# Swapping side chains in a nanobody against FliL

The flagellar protein FliL from *Budvicia aquatica* poses a mixed chemical problem. The site pairs a strand edge, whose backbone offers hydrogen bonds, with a helical surface where hydrophobic side chains sit beside acidic ones. A binder has to cover the greasy parts while accommodating the polar groups next to them.

All structures here are computed, as is every judgment of whether a swap strengthens, weakens or preserves binding; nothing is measured.

Target sequence: MNTEGYEHYLLLDLALTASNEELANKVESAIPLIQSSTVNLLTNMNYSDIRSMSVVELRQKLLDEYKKAYEELKMTVTFNDVLISKMVFQ

Starting nanobody (VHH): DVQLVESGGGLVHPGGSLRLSCAASGRTFSTYTMGWFRQAPGKDREFVAAISRNGGRTYYADSVQGRFTISRDNDKNSVYLQMNSLKPEDTAVYYCAASSKILLGSAPEFFDYWGRGTQVTVSS

The predicted pose of the binder on its target:
């Protein structure tokens, strides 16, 4: 499921990891939060800044945003990592 | 580790239907996101459908949306692809795949285990 910050400008292909089945199920339940956090982060950045970022930099910004969203809702973080398969700019 | 074996492929006329099955063996089937990919000769392997570990989320490529349905049966350690209204462009080798990750996308590199494939041919 790809996430776009602006119409037709960015396609992201993402996955999350978790340490065990119980934690993975909790991450699965939180996918709507993760998706909304992704959109929120990207819509608050301008396109040229995103385009100049490496995959490593964007991965870290996504991780930070997800952890912030979890903390604001008083949720314990259940994922280990976010993986980016591709970034497609148009 | 998990081993995947596809079945149910064959020859069918345009407009027909087929149901593919993928039997999983090895560790607990319910811990994997399952997917189907396909590859036509001379083309890249493309995503077809995926289903979350508990079955609550399903994903489809635009080209098959509304015609194909992915499902899973944890009692039988199996995932299925019901293919309706088949078109000649659906002709391909269909692969079952499994991932230990929680997927928000459809990239093949997110899938850790792959079957050997089953041929589907849609032809007059």

Numbering is sequential along each chain and follows no antibody scheme. In the starting model, the binder's CDR3 loop lies along the strand edge, with backbone hydrogen bonds from I102 to target L16 and from L104 and G105 to target L14. Binder R57 in CDR2 forms a salt bridge with target E28, and T31 in CDR1 rests on target E21. This design is the first running best.

## L103→W and G105→V

In CDR3, L103 only grazes target L14, A15 and I31, while G105 bonds to the backbone of target L14. The variant is predicted to bind far less avidly than the running best and is dropped. No reliable pose emerges. Valine may not fit where glycine meets the strand, or tryptophan may be too bulky.

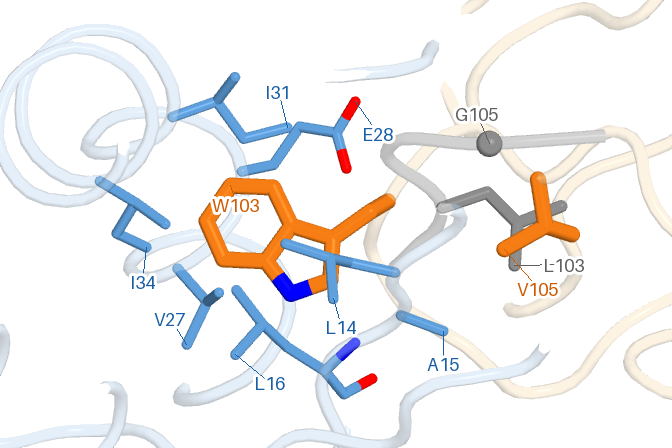
L103→W and G105→V overlaid on the earlier pose near target L14, A15 and I31, with old side chains gray, new ones orange and target residues blue. Each close-up shows one of several predicted models, with close polar atoms joined by dashes; the text follows the consensus of the predictions, so the two can differ.

## T33→E

T33 in CDR1 has no steady contact with the target. T33→E is expected to improve binding, and the variant becomes the running best. The new glutamate lies near target E28, a pairing of like charges that would normally be unfavorable. However, binder R53 gains a salt bridge to that same residue, so the benefit may be indirect. Some CDR3 contacts lapse, including the backbone bond from A107 to target D13.

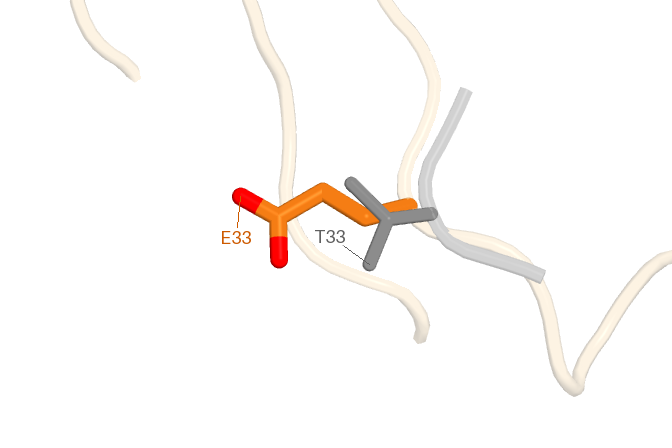
T33→E, with no target residue close enough to be drawn.

## T31→N

T31 in CDR1 rests against target E21. According to the prediction, T31→N makes the binder no better or worse at holding the target, and the swap is not kept. Asparagine preserves the contact, suggesting that either small polar residue serves here. Elsewhere, binder E109 gains a hydrogen bond to target S85.

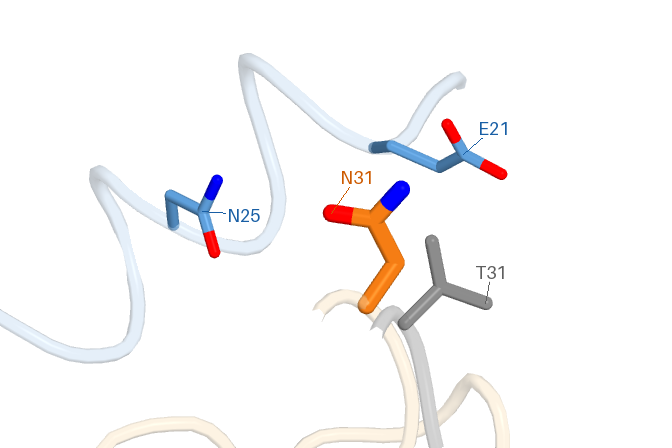
T31→N beside target E21 and N25.

## R57→W and F110→Y

R57 in CDR2 pairs with target E28 and leans on I31. F110 in CDR3 covers target D13, L14, A15, L83 and S85. This variant is predicted to bind much less avidly than the running best, which stands. The model cannot place it with confidence. Losing the salt bridge or pushing a hydroxyl into a packed surface could each be responsible.

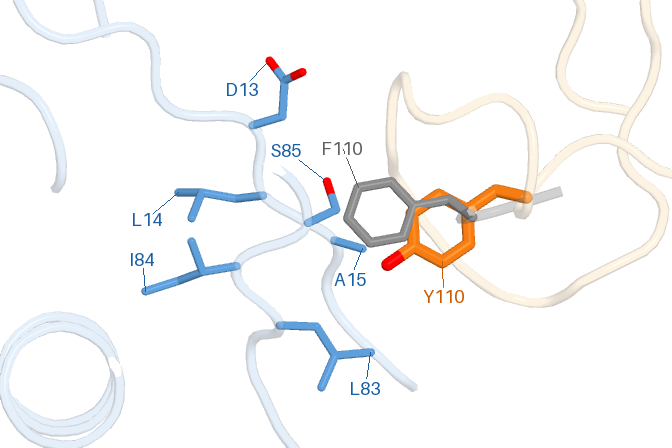
F110→Y among target D13, L14, A15, L83 and S85.

## K101→R and L103→F

In CDR3, K101 lies against target A15 and L83, and L103 brushes target L14 and A15. Together the swaps are expected to weaken binding sharply, so neither is kept. There is no dependable pose to inspect. Charge and hydrophobicity are broadly conserved, which suggests a problem of size or shape at one or both positions.

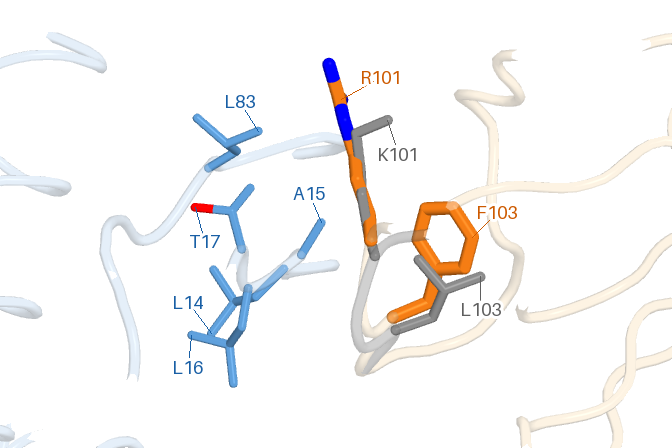
K101→R and L103→F near target L14, A15, T17 and L83.

## E109→M and F110→Y

E109 in CDR3 makes only light contact with target S85, while its neighbor F110 spreads across the target's strands. According to the prediction, the pair makes the binder far worse at holding the target, and it is discarded. No clear binding mode is found. F110→Y has now appeared in both this variant and the R57→W one, which casts suspicion on the hydroxyl without isolating it.

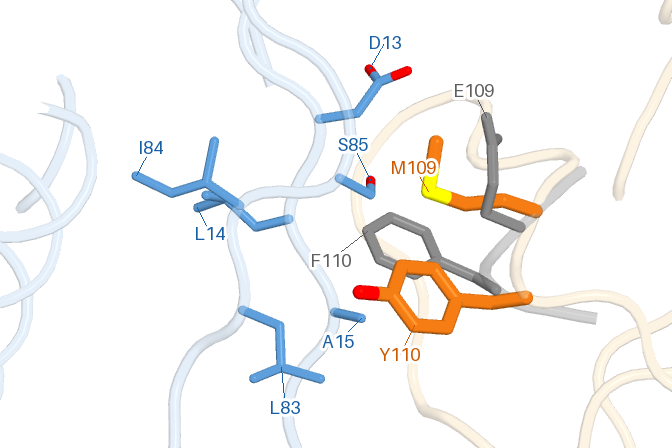
E109→M and F110→Y beside target D13, A15, L83 and S85.

## S52→I and I102→F

S52 in CDR2 hydrogen-bonds to target E28. I102 in CDR3 bonds to the backbone of target L16 and nestles among target L16, A24, V27 and I31. The variant is predicted to bind far less avidly, leaving the running best unchanged. Its placement is uncertain. A ring may overfill the space between strand and helix, although the loss of the serine hydroxyl could also contribute.

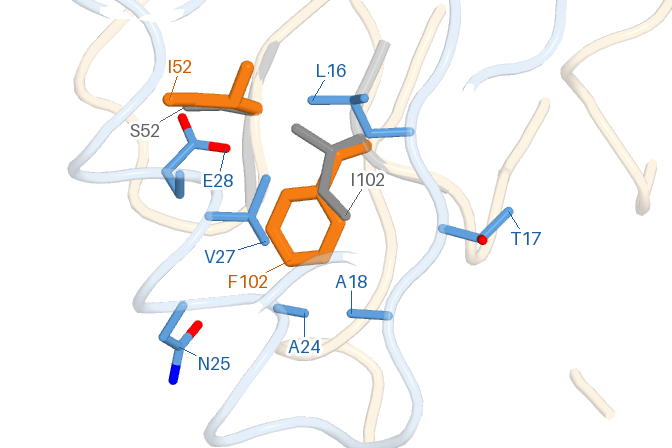
S52→I and I102→F overlaid on the earlier pose, near target L16, A24, V27 and E28.

## I102→Y

This swap changes only I102, which sits between target L16 and the helix. I102→Y is expected to weaken binding greatly and is not kept. The binder adopts a different pose, with Y102 bonding to the backbone of target A18 and lying against target S19, N20 and E21. The original pocket probably cannot house a large ring with a polar tip.

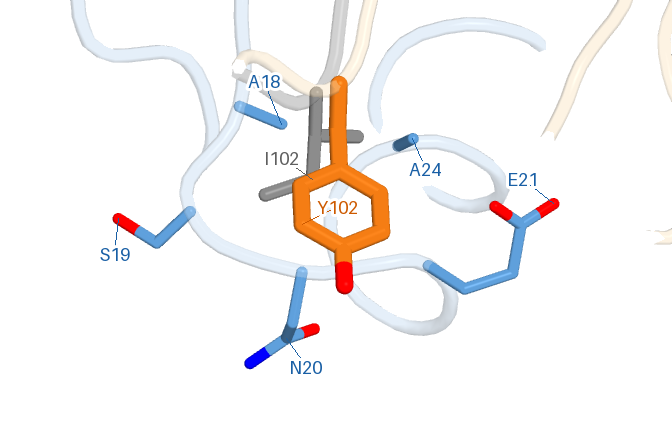
I102→Y near target A18, S19, N20 and E21, with the old binder overlaid on the new pose.

## I102→H and L104→N

In CDR3, I102 and L104 bond to the backbones of target L16 and L14 respectively, and both touch target I31. According to the prediction, these swaps leave the binder much worse at holding the target, and both are dropped. No trustworthy pose results. Polar side chains would plausibly pay a price for shedding water on this hydrophobic patch.

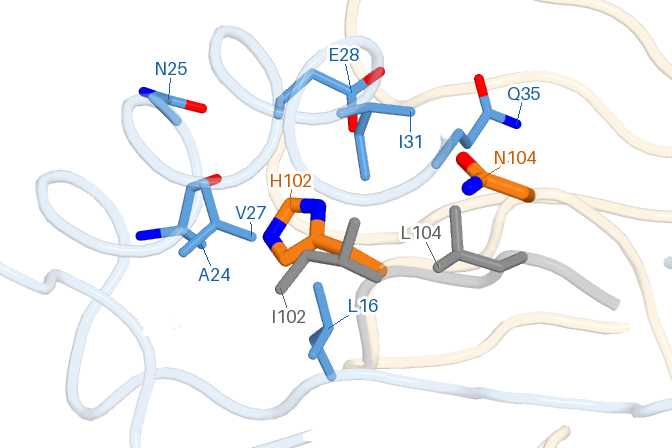
I102→H and L104→N overlaid on the earlier pose, near target L16, V27, I31 and Q35.

## L103→I

L103 in CDR3 skims target L14 and A15. The L103→I variant is predicted to bind about as well as the running best, so leucine stays. Isoleucine touches the same residues just as lightly, as might be expected of an isomer in a loosely packed position. The backbone bond from binder G105 to target L14 disappears at no evident cost.

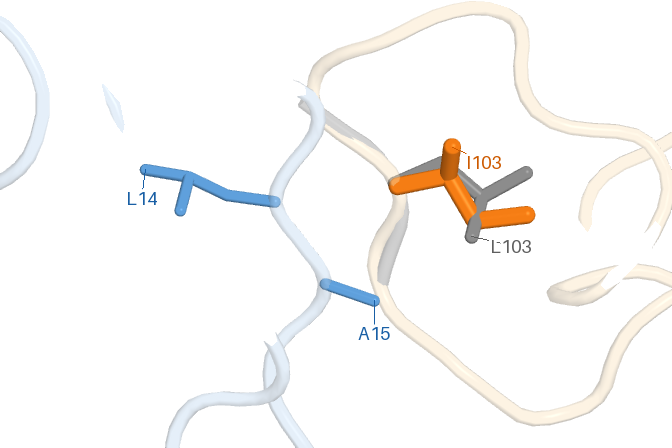
L103→I beside target L14 and A15.

## R53→S and A107→Y

R53 in CDR2 forms a salt bridge with target E28, and A107 in CDR3 sits against target D13. The pair is expected to weaken binding severely and is set aside. The model settles on no convincing complex. Serine cannot supply the positive charge, and tyrosine may crowd the strand, but the two effects cannot be separated.

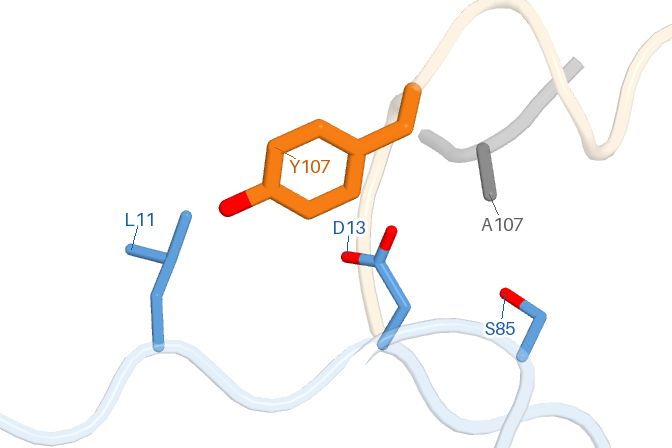
A107→Y near target L11, D13 and S85.

## A107→S and P108→A

In CDR3, A107 touches target D13, while P108 has no lasting target contact. According to the prediction, these swaps make the binder better at holding the target, and both enter the running best.

S107 keeps the packing, restores the backbone bond to target D13 and adds hydrogen bonds to target D13 and S85. Binder E109 also settles against target S85 and bonds to it. A small hydroxyl seems well matched to this polar corner. A108 makes no steady contact, but removing proline may let the loop adjust, so neither swap can take sole credit.

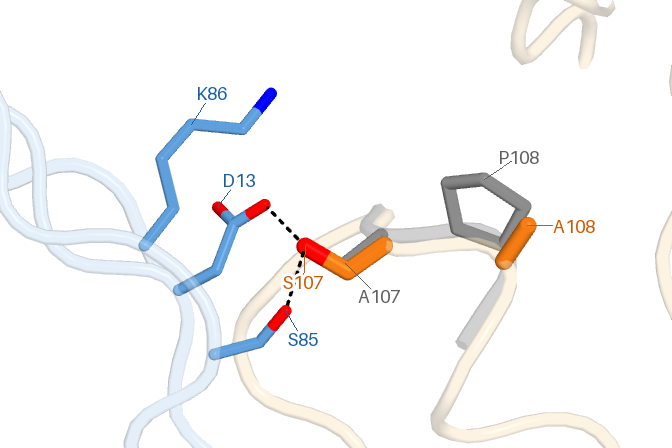
A107→S and P108→A near target D13, S85 and K86.

## S30→T and L104→F

S30 in CDR1 just reaches target E21. L104 in CDR3 lies on target L14 and I31 and bonds to the backbone of the former. The variant is predicted to bind less avidly than the running best and is not kept.

T30 gains a hydrogen bond to target E21, and F104 extends its packing to target L16, I34 and Q35. Meanwhile, binder G105 and S107 lose their backbone bonds to the strand. The ring may gain its extra contacts by nudging the loop out of position.

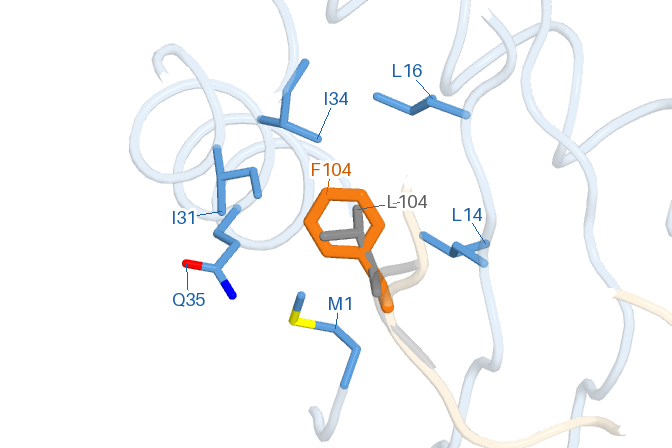
L104→F among target L14, L16, I31, I34 and Q35.

## S52→V and S99→T

S52 in CDR2 now only brushes target E28, and S99 in CDR3 has no steady partner on the target. The swaps are expected to improve binding, and this variant becomes the running best.

V52 presses against target E28, while T99 still lacks a steady contact. Binder I102 gains packing with target T17 and E28, as does binder L104 with target Q35, although R53 gives up its salt bridge. One or both of the new β-branched residues may help seat the loops more snugly.

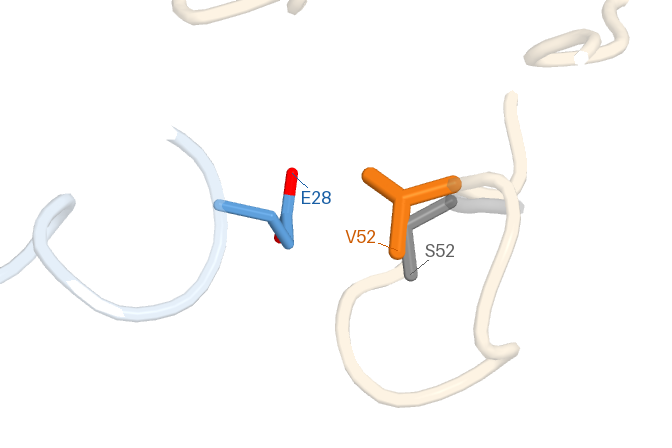
S52→V beside target E28.

## R53→K and N54→R

In CDR2, R53 lightly touches target A24, N25 and E28, and N54 grazes target E28. According to the prediction, the pair makes the binder worse at holding the target, so it is dropped. K53 makes only glancing contacts, R54 lies against target N25, and binder L104 loses touch with target Q35. Extra positive charge near this acidic helix is apparently not enough, perhaps because neither new side chain forms a salt bridge.

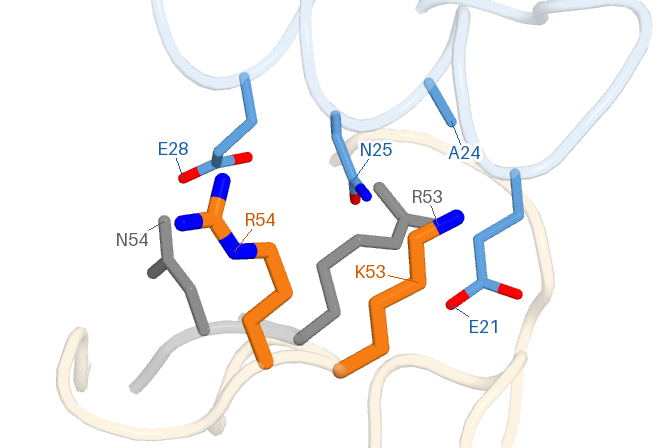
R53→K and N54→R near target E21, A24, N25 and E28.

## L104→Y

L104 in CDR3 contacts target L14, I31 and Q35. The L104→Y variant is predicted to bind far less avidly than the running best, and leucine is retained. Tyrosine keeps the backbone bond to target L14 and the packing on target L14 and Q35, but loses target I31.

As with phenylalanine here, binder G105 loses its backbone bond. That loss appears harmless in L103→I, so a poor fit of the ring is the likelier cause.

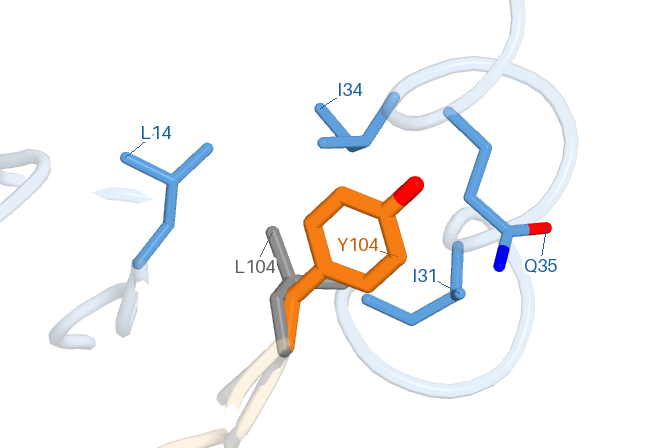
L104→Y among target L14, I31, I34 and Q35.

## I102→L and F110→L

In CDR3, I102 touches target L16, T17, A24, V27, E28 and I31, and F110 spans target D13, L14, A15, L83 and S85. These swaps are expected to weaken binding greatly and are discarded.

L102 loses target T17 and I31, and L110 retains only target A15 and S85. The binder's V52 packing and E109 hydrogen bond also go. Both new residues are hydrophobic, so the shortfall probably lies in branching, reach or both.

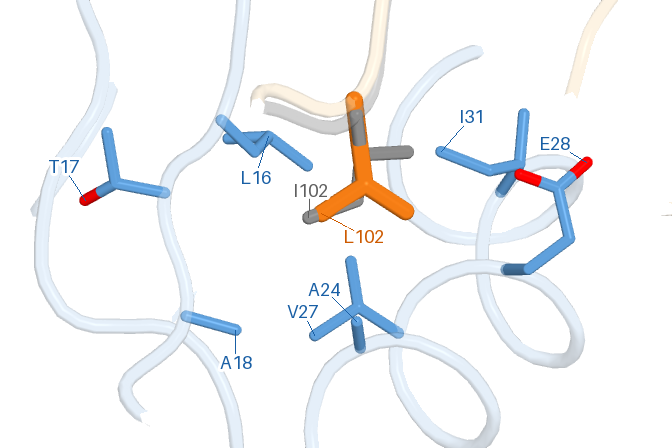
I102→L among target L16, T17, A24, V27, E28 and I31.

## R53→Y

R53 in CDR2 has only faint contact with target A24, N25 and E28. According to the prediction, R53→Y makes the binder far worse at holding the target, and arginine stays. No reliable pose remains, and the old contacts do not explain so large an effect. Arginine may offset the nearby negative charges of binder E33 and target E28, or the ring may simply not fit.

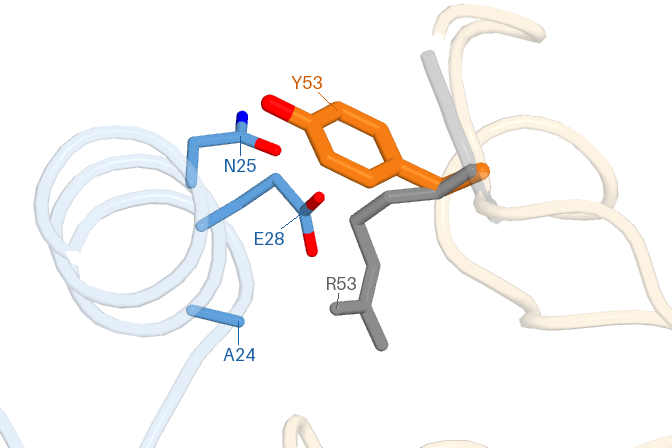
R53→Y overlaid on the earlier pose, near target A24, N25 and E28.

## S106→D

S106 in CDR3 hydrogen-bonds through its backbone to target D13. The S106→D variant is predicted to bind about as well as the running best and is not carried forward. Aspartate keeps that bond while bringing a like charge close to target D13, and binder S30 gains a hydrogen bond to target E21. The position may be tolerant because its contact runs through the main chain.

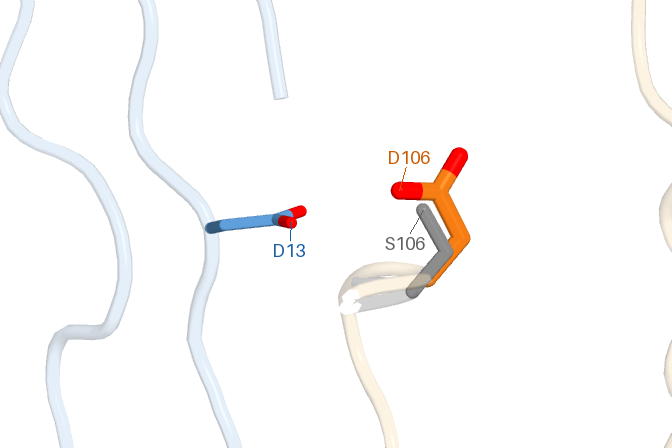
S106→D beside target D13.

## The design with T33→E, S52→V, S99→T, A107→S and P108→A

The overall best carries these five swaps. It is predicted to bind far better than the starting nanobody, with moderate confidence in the modelled interface.

Final sequence: DVQLVESGGGLVHPGGSLRLSCAASGRTFSTYEMGWFRQAPGKDREFVAAIVRNGGRTYYADSVQGRFTISRDNDKNSVYLQMNSLKPEDTAVYYCAATSKILLGSSAEFFDYWGRGTQVTVSS

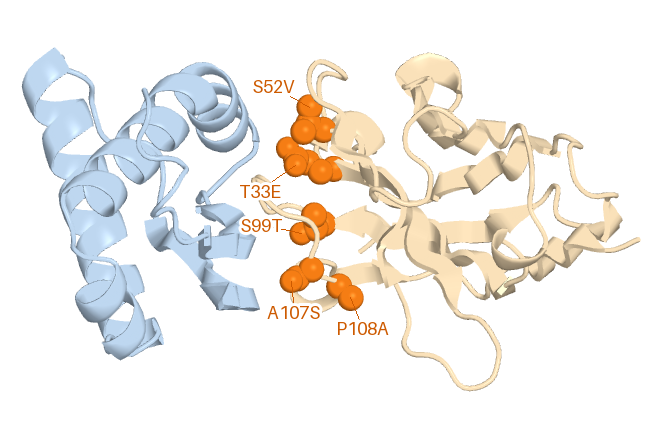
The whole final complex, with the target pale blue, the binder pale orange and side chains that differ from the start as orange spheres.

## What FliL wants from a binder

The predictions favor a CDR3 whose backbone bonds along target D13, L14 and L16, anchored by closely fitted hydrophobic side chains. On the binder, that means isoleucine at 102 between strand and helix, and leucine at 104 against target L14 and I31. Binder F110 and K101 cover target A15 and L83 and look worth keeping, although they are tested only in paired swaps.

Around this core, the predictions favor a small hydrogen-bonding residue at binder 107, facing target D13 and S85, and a compact valine at binder 52, against target E28. These gains come together with binder A108 and T99 respectively. Near the acidic helix, the favored binder keeps R53 and the salt-bridging R57 and adds E33, whose benefit seems indirect. Binder positions 31, 103 and 106 tolerate the modest single swaps tried.

The main thing to avoid is new aromatic bulk. Tyrosine alone at binder 53, 102 or 104 sharply lowers predicted binding, and every paired swap that introduces an aromatic residue also fares worse. Making 102 and 104 polar together, or replacing both 102 and 110 with leucine, is likewise strongly disfavored.